Researcher: The target is an Asp23/Gls24 family envelope stress response protein from Lachnospiraceae.

Target sequence: MAENTFTVEEGVTVTDEVMAAIAGLAASDVEGISYIGNGLTRENISHAGASKLSKGIHIIREEDGSITVRLAVVLKYGYEVPKVCHEIQEKVKTNVTNMTGIQVKEVDIRIASVEVNSTGEQA

Starting antibody Fv, numbered sequentially along each chain: VH: EVQLLESGGGLVQPGGSLRLSCAASGFTFSSYRMSWVRQAPGKGLEWVSAISGSGGSTYYADSVKGRFTISRDNSKNTLYLQMNSLRAEDTAVYYCAKGTKSFNFPLFWGQGTLVTVSS VL: DIVMTQSPDSLAVSLGERATINCKSSQSVYSSSRGISLLAWYQQKPGQPPKLLIYWTFARASGVPDRFSGSGSGTDFTLTISSLQAEDVAVYYCQQYLTNTTTFGQGTKVEIK

A model of the two together, with the target as the first chain:
């Protein structure tokens, strides 16, 4: 495969791993998300390795220089799924573009499961 | 290739004035925030001042407000720092730094020019 | 201004061993519009200007070896050198750039034990 870097601006480049971390941080900031993939949270994404990031976040390069982000998410019980997913899509698109200047063509969300909070905070 | 060359440092008495210059090349100068960062002998880095690409916005550390003025001449690709009312604690190597378009961190640094304020 | 405090002030580490430098900010350096904490790390070798190592808390600058890594959240940040090399002897600085009046930590000197 070709080298997996994006040039944000002169002297600033990012890898797919960093791009995935940016996308994951944006998604994990949305109310209603429990975690991404195999346990990624806002608190641990910045030091997650490529292996753990790839379990839930995939960056797909488009021919026009844009990207598609695919997310596997676990949602908290008691939230409106379509609304949470829309918020994730908008937050990821906005934050990735604001950080990198790279356009996000699409954010594809797969809901792996819905979690019941052990404290009973649902409903 | 980005190049930043500071000049204008030297020995000056307390209360005196000095103007530093930074000649820039290898990039579109007017597009980038520029900054000055200083380092007293044996001490750490201290941010001094920054200026927007257009020159329309300037920012200063509290330690230099009212005494230092940052400016730029985009037609000459040159950054300036006018230093007035100099004090012994202003003694330092002064670095010119090129920022990025989007963020407030120094990306490329010059070699520095030494300013010594001593009687 | 946001105060950046590093620990330790100096650190002696054997070649090939892990070096860990901590940086704490007096308030959050998280940008909600960017979705990330705006923290950078610099390396300065004697007689040289500083060199950018890490930006956006964890992103390595071009040409920086992968033994350098950054992490952290909120107000607590870490630079890690996974296997110290002789050329890594330097002073390391963290910097917040959330605000226009950016600030540096006081520096951490790393030496070979």

All structures and outcomes here are computed, not measured, and real binding may differ.

How is the thermodynamic favourability of binding affected by heavy Phe103→Tyr with light Arg34→Pro and Phe58→Met?

Modeller: It is predicted to go down. Heavy Phe103 and light Arg34 rest on target Met99, the arginine also hydrogen-bonding to the Asn98 backbone, while light Phe58 covers target Val18, Ala21, Leu25 and Ser46. The mutant has no reliable placement, so the cause is unresolved. The parent sequence stays.

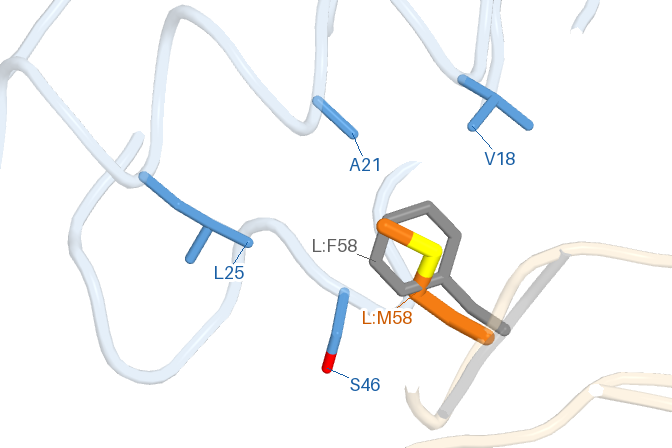
Light Phe58→Met beside target Val18, Ala21, Leu25 and Ser46, with the old side chain gray, the new orange and the target blue. Throughout, dashed lines are the polar contacts of just the one model drawn; the text counts only contacts that most of the models share.

Researcher: Rate heavy Ser102→Arg with light Tyr30→Arg and Phe58→Leu as positive, negative or null for affinity.

Modeller: Positive, by prediction, and this becomes the parent sequence. Light Tyr30 only grazes target Asp29, whereas arginine forms a salt bridge with it, despite the like charge of target Arg42 nearby. Heavy Arg102 brushes more of the target than serine does. Light Leu58 gives up target Leu25, and light Arg34 loses its hydrogen bond. The salt bridge plausibly helps, but its share isn't isolated.

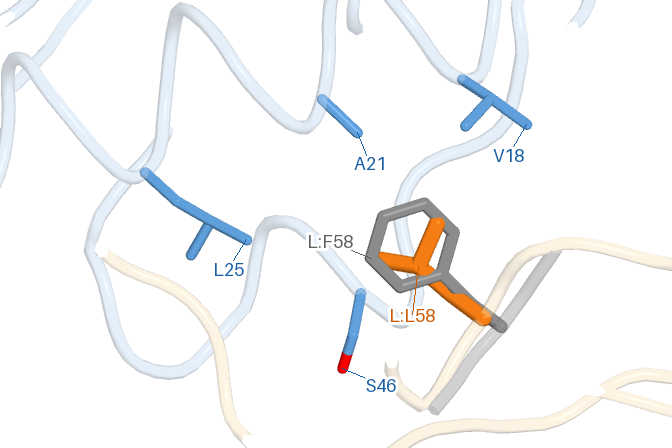
Light Phe58→Leu beside target Val18, Ala21, Leu25 and Ser46.

Researcher: Would you expect light Tyr55→Trp to help this binder engage the target?

Modeller: No, it should hinder engagement badly. This framework tyrosine lies against target Val12 and hydrogen-bonds to the Thr13 backbone. Tryptophan yields no dependable pose, perhaps because it is bulkier and lacks the hydroxyl.

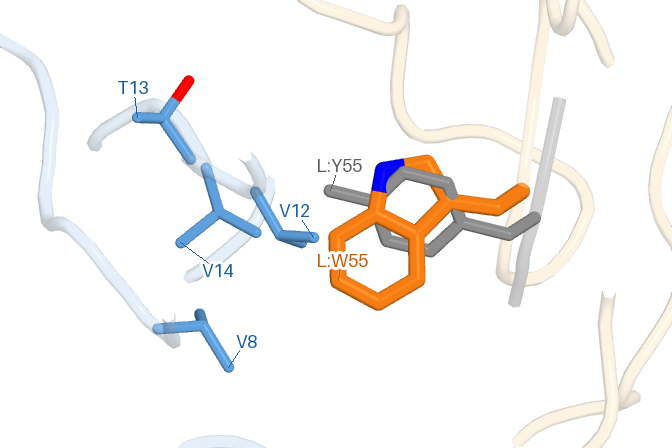
Light Tyr55→Trp near target Val12 and Thr13.

Researcher: What does heavy Phe103→Lys do to the favourability of binding?

Modeller: It is predicted to fall. The CDR-H3 phenylalanine leans on target Met99, but lysine finds no lasting contact, and light Ser33 loses its backbone hydrogen bond to target Asn98. A charged tip probably suits methionine less well than a nonpolar ring.

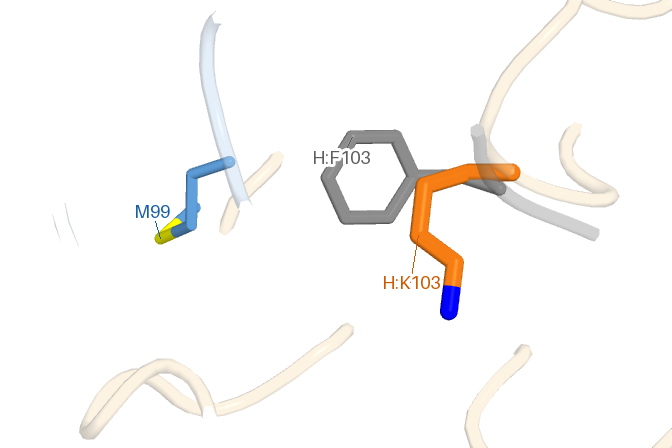
Heavy Phe103→Lys near target Met99.

Researcher: How would you rate heavy Lys101→Ile with light Ile36→Val and Trp56→Met for affinity?

Modeller: Positive in the prediction, so all three join the parent sequence. Heavy Ile101 keeps the backbone hydrogen bond to target Glu9 but loses lysine's packing there. Light Val36 trades target Leu25 for Ile22 and keeps Met99. Light Met56 retains target Val14 and Met99, releasing Val18, Ile22 and Thr100.

Meanwhile, heavy Arg102 gains a hydrogen bond to the target's Asn98 backbone, and light Arg30 gains one to its Leu25 backbone and packs against its Arg42. Smaller nonpolar side chains may let the loops settle better, though no one substitution can be credited.

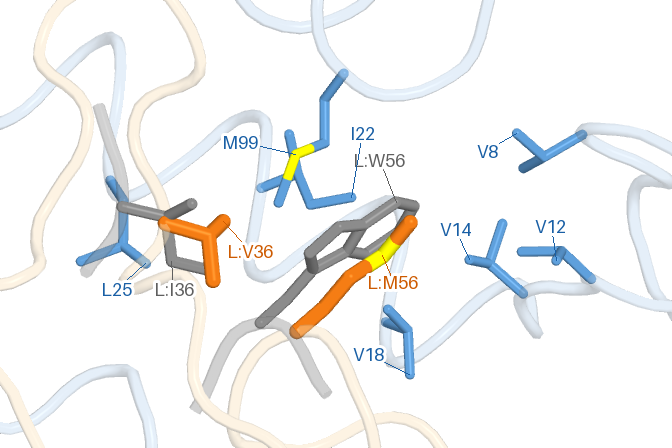
Light Trp56→Met and Ile36→Val among target Val14, Val18, Ile22, Leu25 and Met99.

Researcher: Should heavy Arg102→Tyr and Leu107→Gln with light Ser33→Leu help engagement?

Modeller: No, a severe setback is expected. The heavy Arg102 side chain hydrogen-bonds to the backbone of target Thr97 and Asn98, heavy Leu107 sits on target Gly11, and light Ser33 bonds through its backbone to target Asn98. With no trustworthy pose for the mutant, these effects can't be separated.

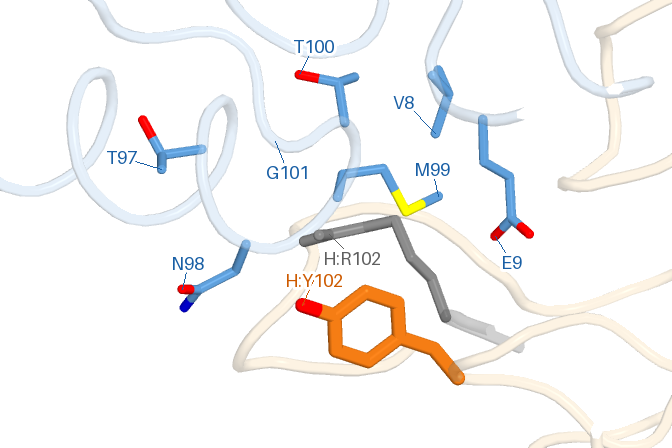
Heavy Arg102→Tyr overlaid on the parent's pose near target Glu9, Thr97 and Asn98.

Researcher: How does binding respond to heavy Leu107→Ile alone?

Modeller: Its predicted favourability drops sharply. Leucine fits against target Gly11, while its isomer leaves the complex without a convincing arrangement. Branching nearer the backbone might disturb CDR-H3, but that one contact hardly explains so large a loss.

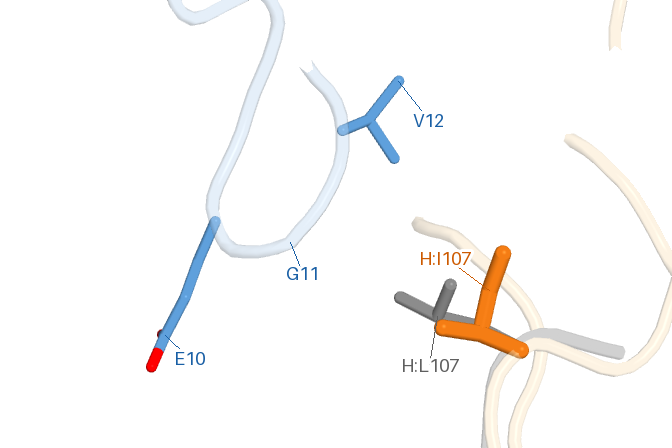
Heavy Leu107→Ile overlaid on the parent's pose near target Glu10, Gly11 and Val12.

Researcher: Is light Gly35→Asp positive, negative or null for affinity?

Modeller: Strongly negative, the prediction suggests. This CDR-L1 glycine scarcely meets target Leu25 and Asn95, yet aspartate gives no settled pose. The loop may need glycine's flexibility, or lack room for a charged side chain.

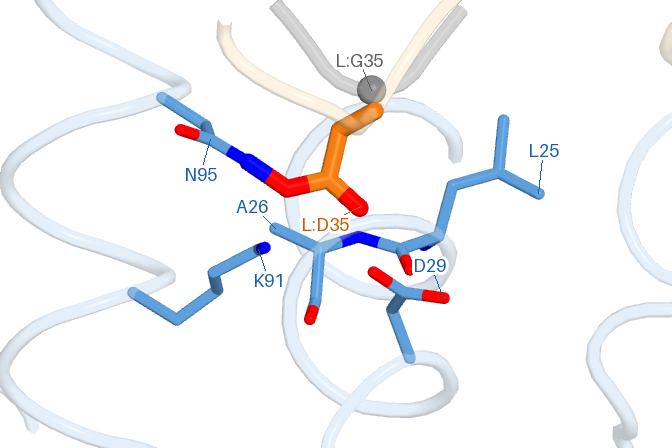
Light Gly35→Asp near target Leu25, Asp29 and Asn95.

Researcher: Would you expect heavy Arg102→Asn with light Arg30→Tyr and Val36→Ile to aid engagement?

Modeller: No, it should suffer greatly. Tyrosine cannot reproduce light Arg30's salt bridge to target Asp29, and asparagine has less reach than heavy Arg102. Light Val36, on target Ile22 and Met99, changes more modestly. Losing the arginines is a plausible cause, but there is no credible pose to inspect.

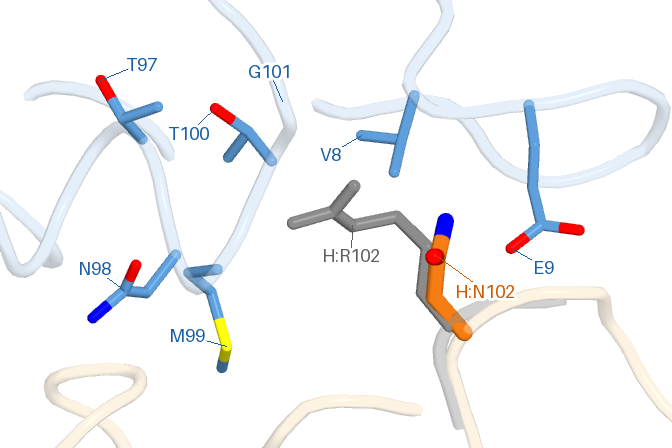
Heavy Arg102→Asn overlaid on the parent's pose near target Glu9, Thr97 and Asn98.

Researcher: How is binding affected by heavy Arg102→Tyr with light Tyr55→Asp and Ala59→Tyr?

Modeller: Computed favourability goes far down, and the placement becomes uncertain. The mutant removes heavy Arg102's hydrogen-bonding side chain, takes light Tyr55's ring off target Val12, and adds bulk where light Ala59 meets target Val18. Any of these could contribute.

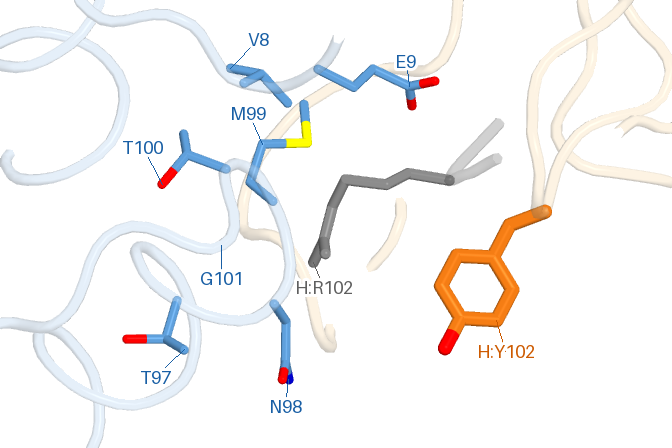
Heavy Arg102→Tyr overlaid on the parent's pose near target Thr97, Asn98 and Thr100.

Researcher: Rate light Ser33→Ala, Arg34→Gln and Val36→Pro together for affinity.

Modeller: Heavily negative, as modelled. Light Gln34 leaves target Asn98 and Met99 for Ala26, Asp29 and Lys91. Light Ala33 loses the hydrogen bond to target Asn98, and light Pro36 keeps only target Met99. Light Arg30 also loses its salt bridge and hydrogen bond, and light Ser32 its bond to target Lys91. CDR-L1 appears to shift, and its new contacts evidently don't compensate.

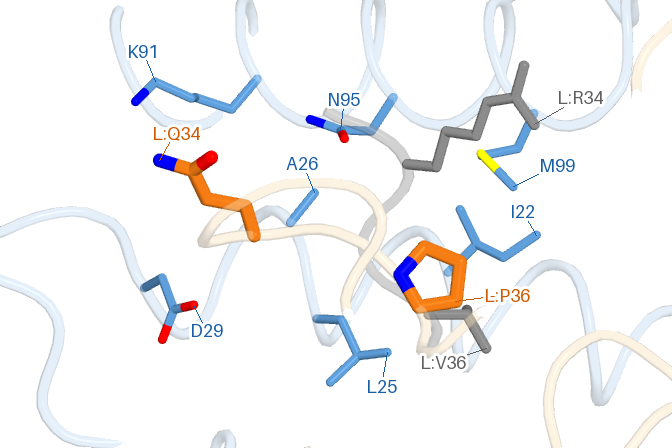
Light Arg34→Gln and Val36→Pro near target Ala26, Asp29, Lys91 and Met99, with the parent overlaid on the mutant's pose.

Researcher: Should light Tyr55→Arg help the binder engage?

Modeller: No, it should be a major hindrance, with no clear docking. Arginine can donate hydrogen bonds, but like tryptophan it presumably can't match tyrosine's combination of a ring on target Val12 and a hydroxyl at the Thr13 backbone.

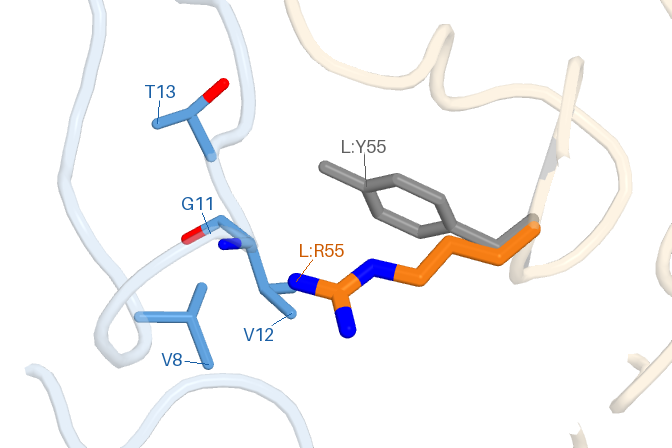
Light Tyr55→Arg overlaid on the parent's pose near target Val12 and Thr13.

Researcher: What happens to the favourability of binding with light Ser33→Asp?

Modeller: It is predicted to rise greatly, and Asp33 enters the parent sequence. The backbone hydrogen bond to target Asn98 persists. Heavy Phe103 gains packing on target Val8, while light Arg30 stops packing against target Arg42. These small changes don't account for the gain; aspartate might steady CDR-L1 among its own arginines.

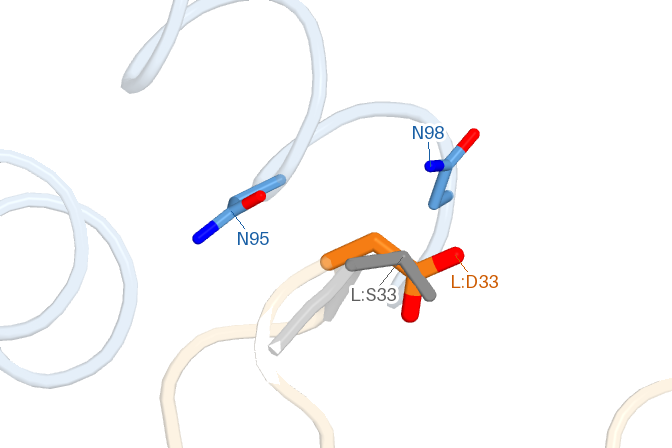
Light Ser33→Asp near target Asn95 and Asn98.

Researcher: What is your affinity rating for heavy Arg102→Gln and Leu107→Gly with light Asp33→Asn?

Modeller: Very negative, in prediction. Glutamine shortens the heavy side chain reaching target Thr97 and Asn98, glycine removes the one on target Gly11, and light Asn33 drops the negative charge beside target Asn98. No firm pose emerges to tell these apart.

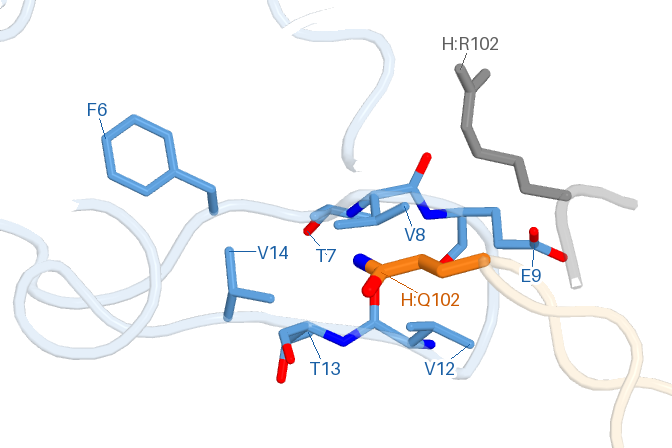
Heavy Arg102→Gln overlaid on the parent's pose near target Val8, Glu9 and Val12.

Researcher: Would heavy Arg102→Ser on its own help engagement?

Modeller: No, it should hinder it considerably, leaving no assured pose. Arginine spans from target Glu9 to the backbone of Thr97 and Asn98, which serine is probably too short to do. The starting antibody has serine here, so the dependence may reflect how the interface has since settled.

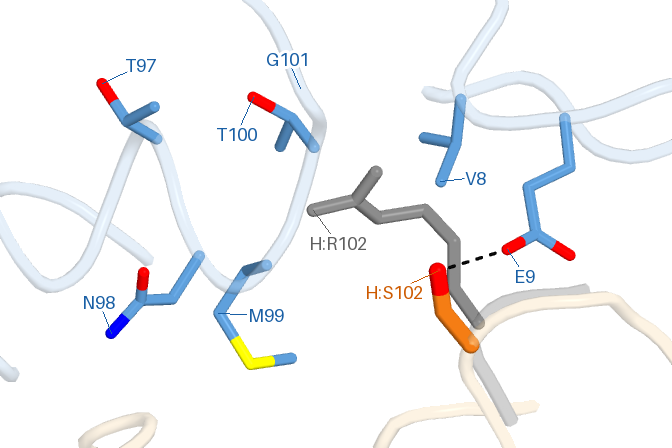
Heavy Arg102→Ser near target Glu9, Thr97 and Asn98.

Researcher: How does light Asp33→Tyr affect the favourability of binding?

Modeller: It is expected to fall steeply, with the pose in doubt. The hydrogen bond to target Asn98 uses this residue's backbone, so tyrosine could in principle keep it. Its bulk or the missing charge may upset the loop instead.

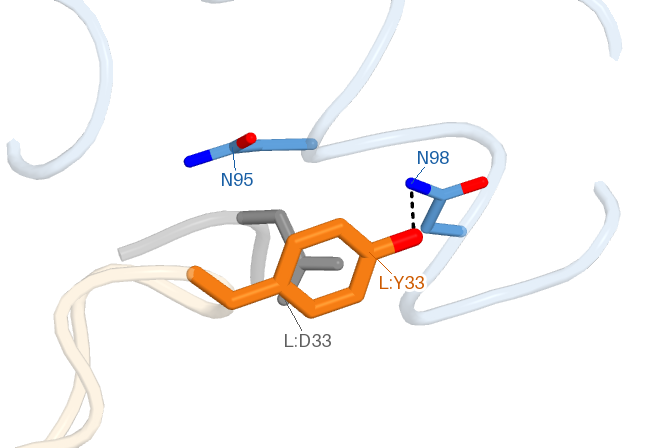
Light Asp33→Tyr near target Asn95 and Asn98.

Researcher: Which design is best overall?

Modeller: The one carrying heavy Lys101→Ile and Ser102→Arg with light Tyr30→Arg, Ser33→Asp, Ile36→Val, Trp56→Met and Phe58→Leu. It is predicted to be far better than the start, with a confidently modelled interface.

Its sequence: VH: EVQLLESGGGLVQPGGSLRLSCAASGFTFSSYRMSWVRQAPGKGLEWVSAISGSGGSTYYADSVKGRFTISRDNSKNTLYLQMNSLRAEDTAVYYCAKGTIRFNFPLFWGQGTLVTVSS VL: DIVMTQSPDSLAVSLGERATINCKSSQSVRSSDRGVSLLAWYQQKPGQPPKLLIYMTLARASGVPDRFSGSGSGTDFTLTISSLQAEDVAVYYCQQYLTNTTTFGQGTKVEIK

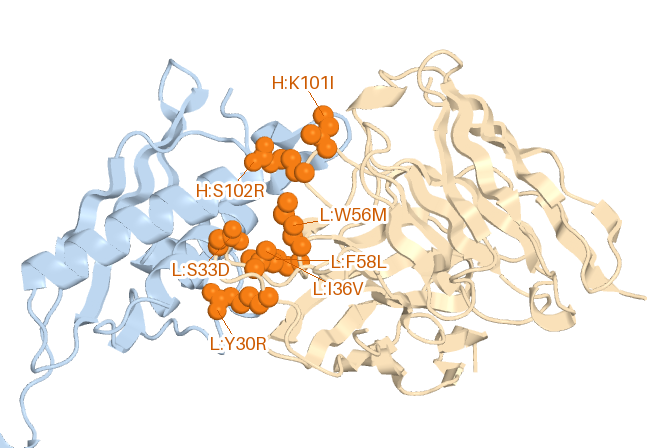
The final complex, with the target pale blue, the binder pale orange and side chains that differ from the start as orange spheres.

Researcher: What does this target want from a binder?

Modeller: The predictions favour nonpolar cover for target Met99 and its neighbours, supplied by heavy Phe103 and light Val36, Leu38 and Met56, with light Ala59 on target Val18. Along the target's Glu9 to Thr13 stretch, they favour backbone hydrogen bonds from heavy 101 and 102, leucine at heavy 107 and tyrosine at light 55.

Heavy 102 prefers a long arginine reaching the target's Thr97 and Asn98 backbone. In CDR-L1, they favour aspartate at 33, glycine at 35 and an arginine at 30 paired with target Asp29, although that arginine is never tested alone.

They argue against lysine at heavy 103, shortening heavy 102, tyrosine at light 33 and reworking several neighbouring CDR-L1 residues at once. Even similar-looking replacements, tryptophan at light 55 or isoleucine at heavy 107, are predicted to be costly.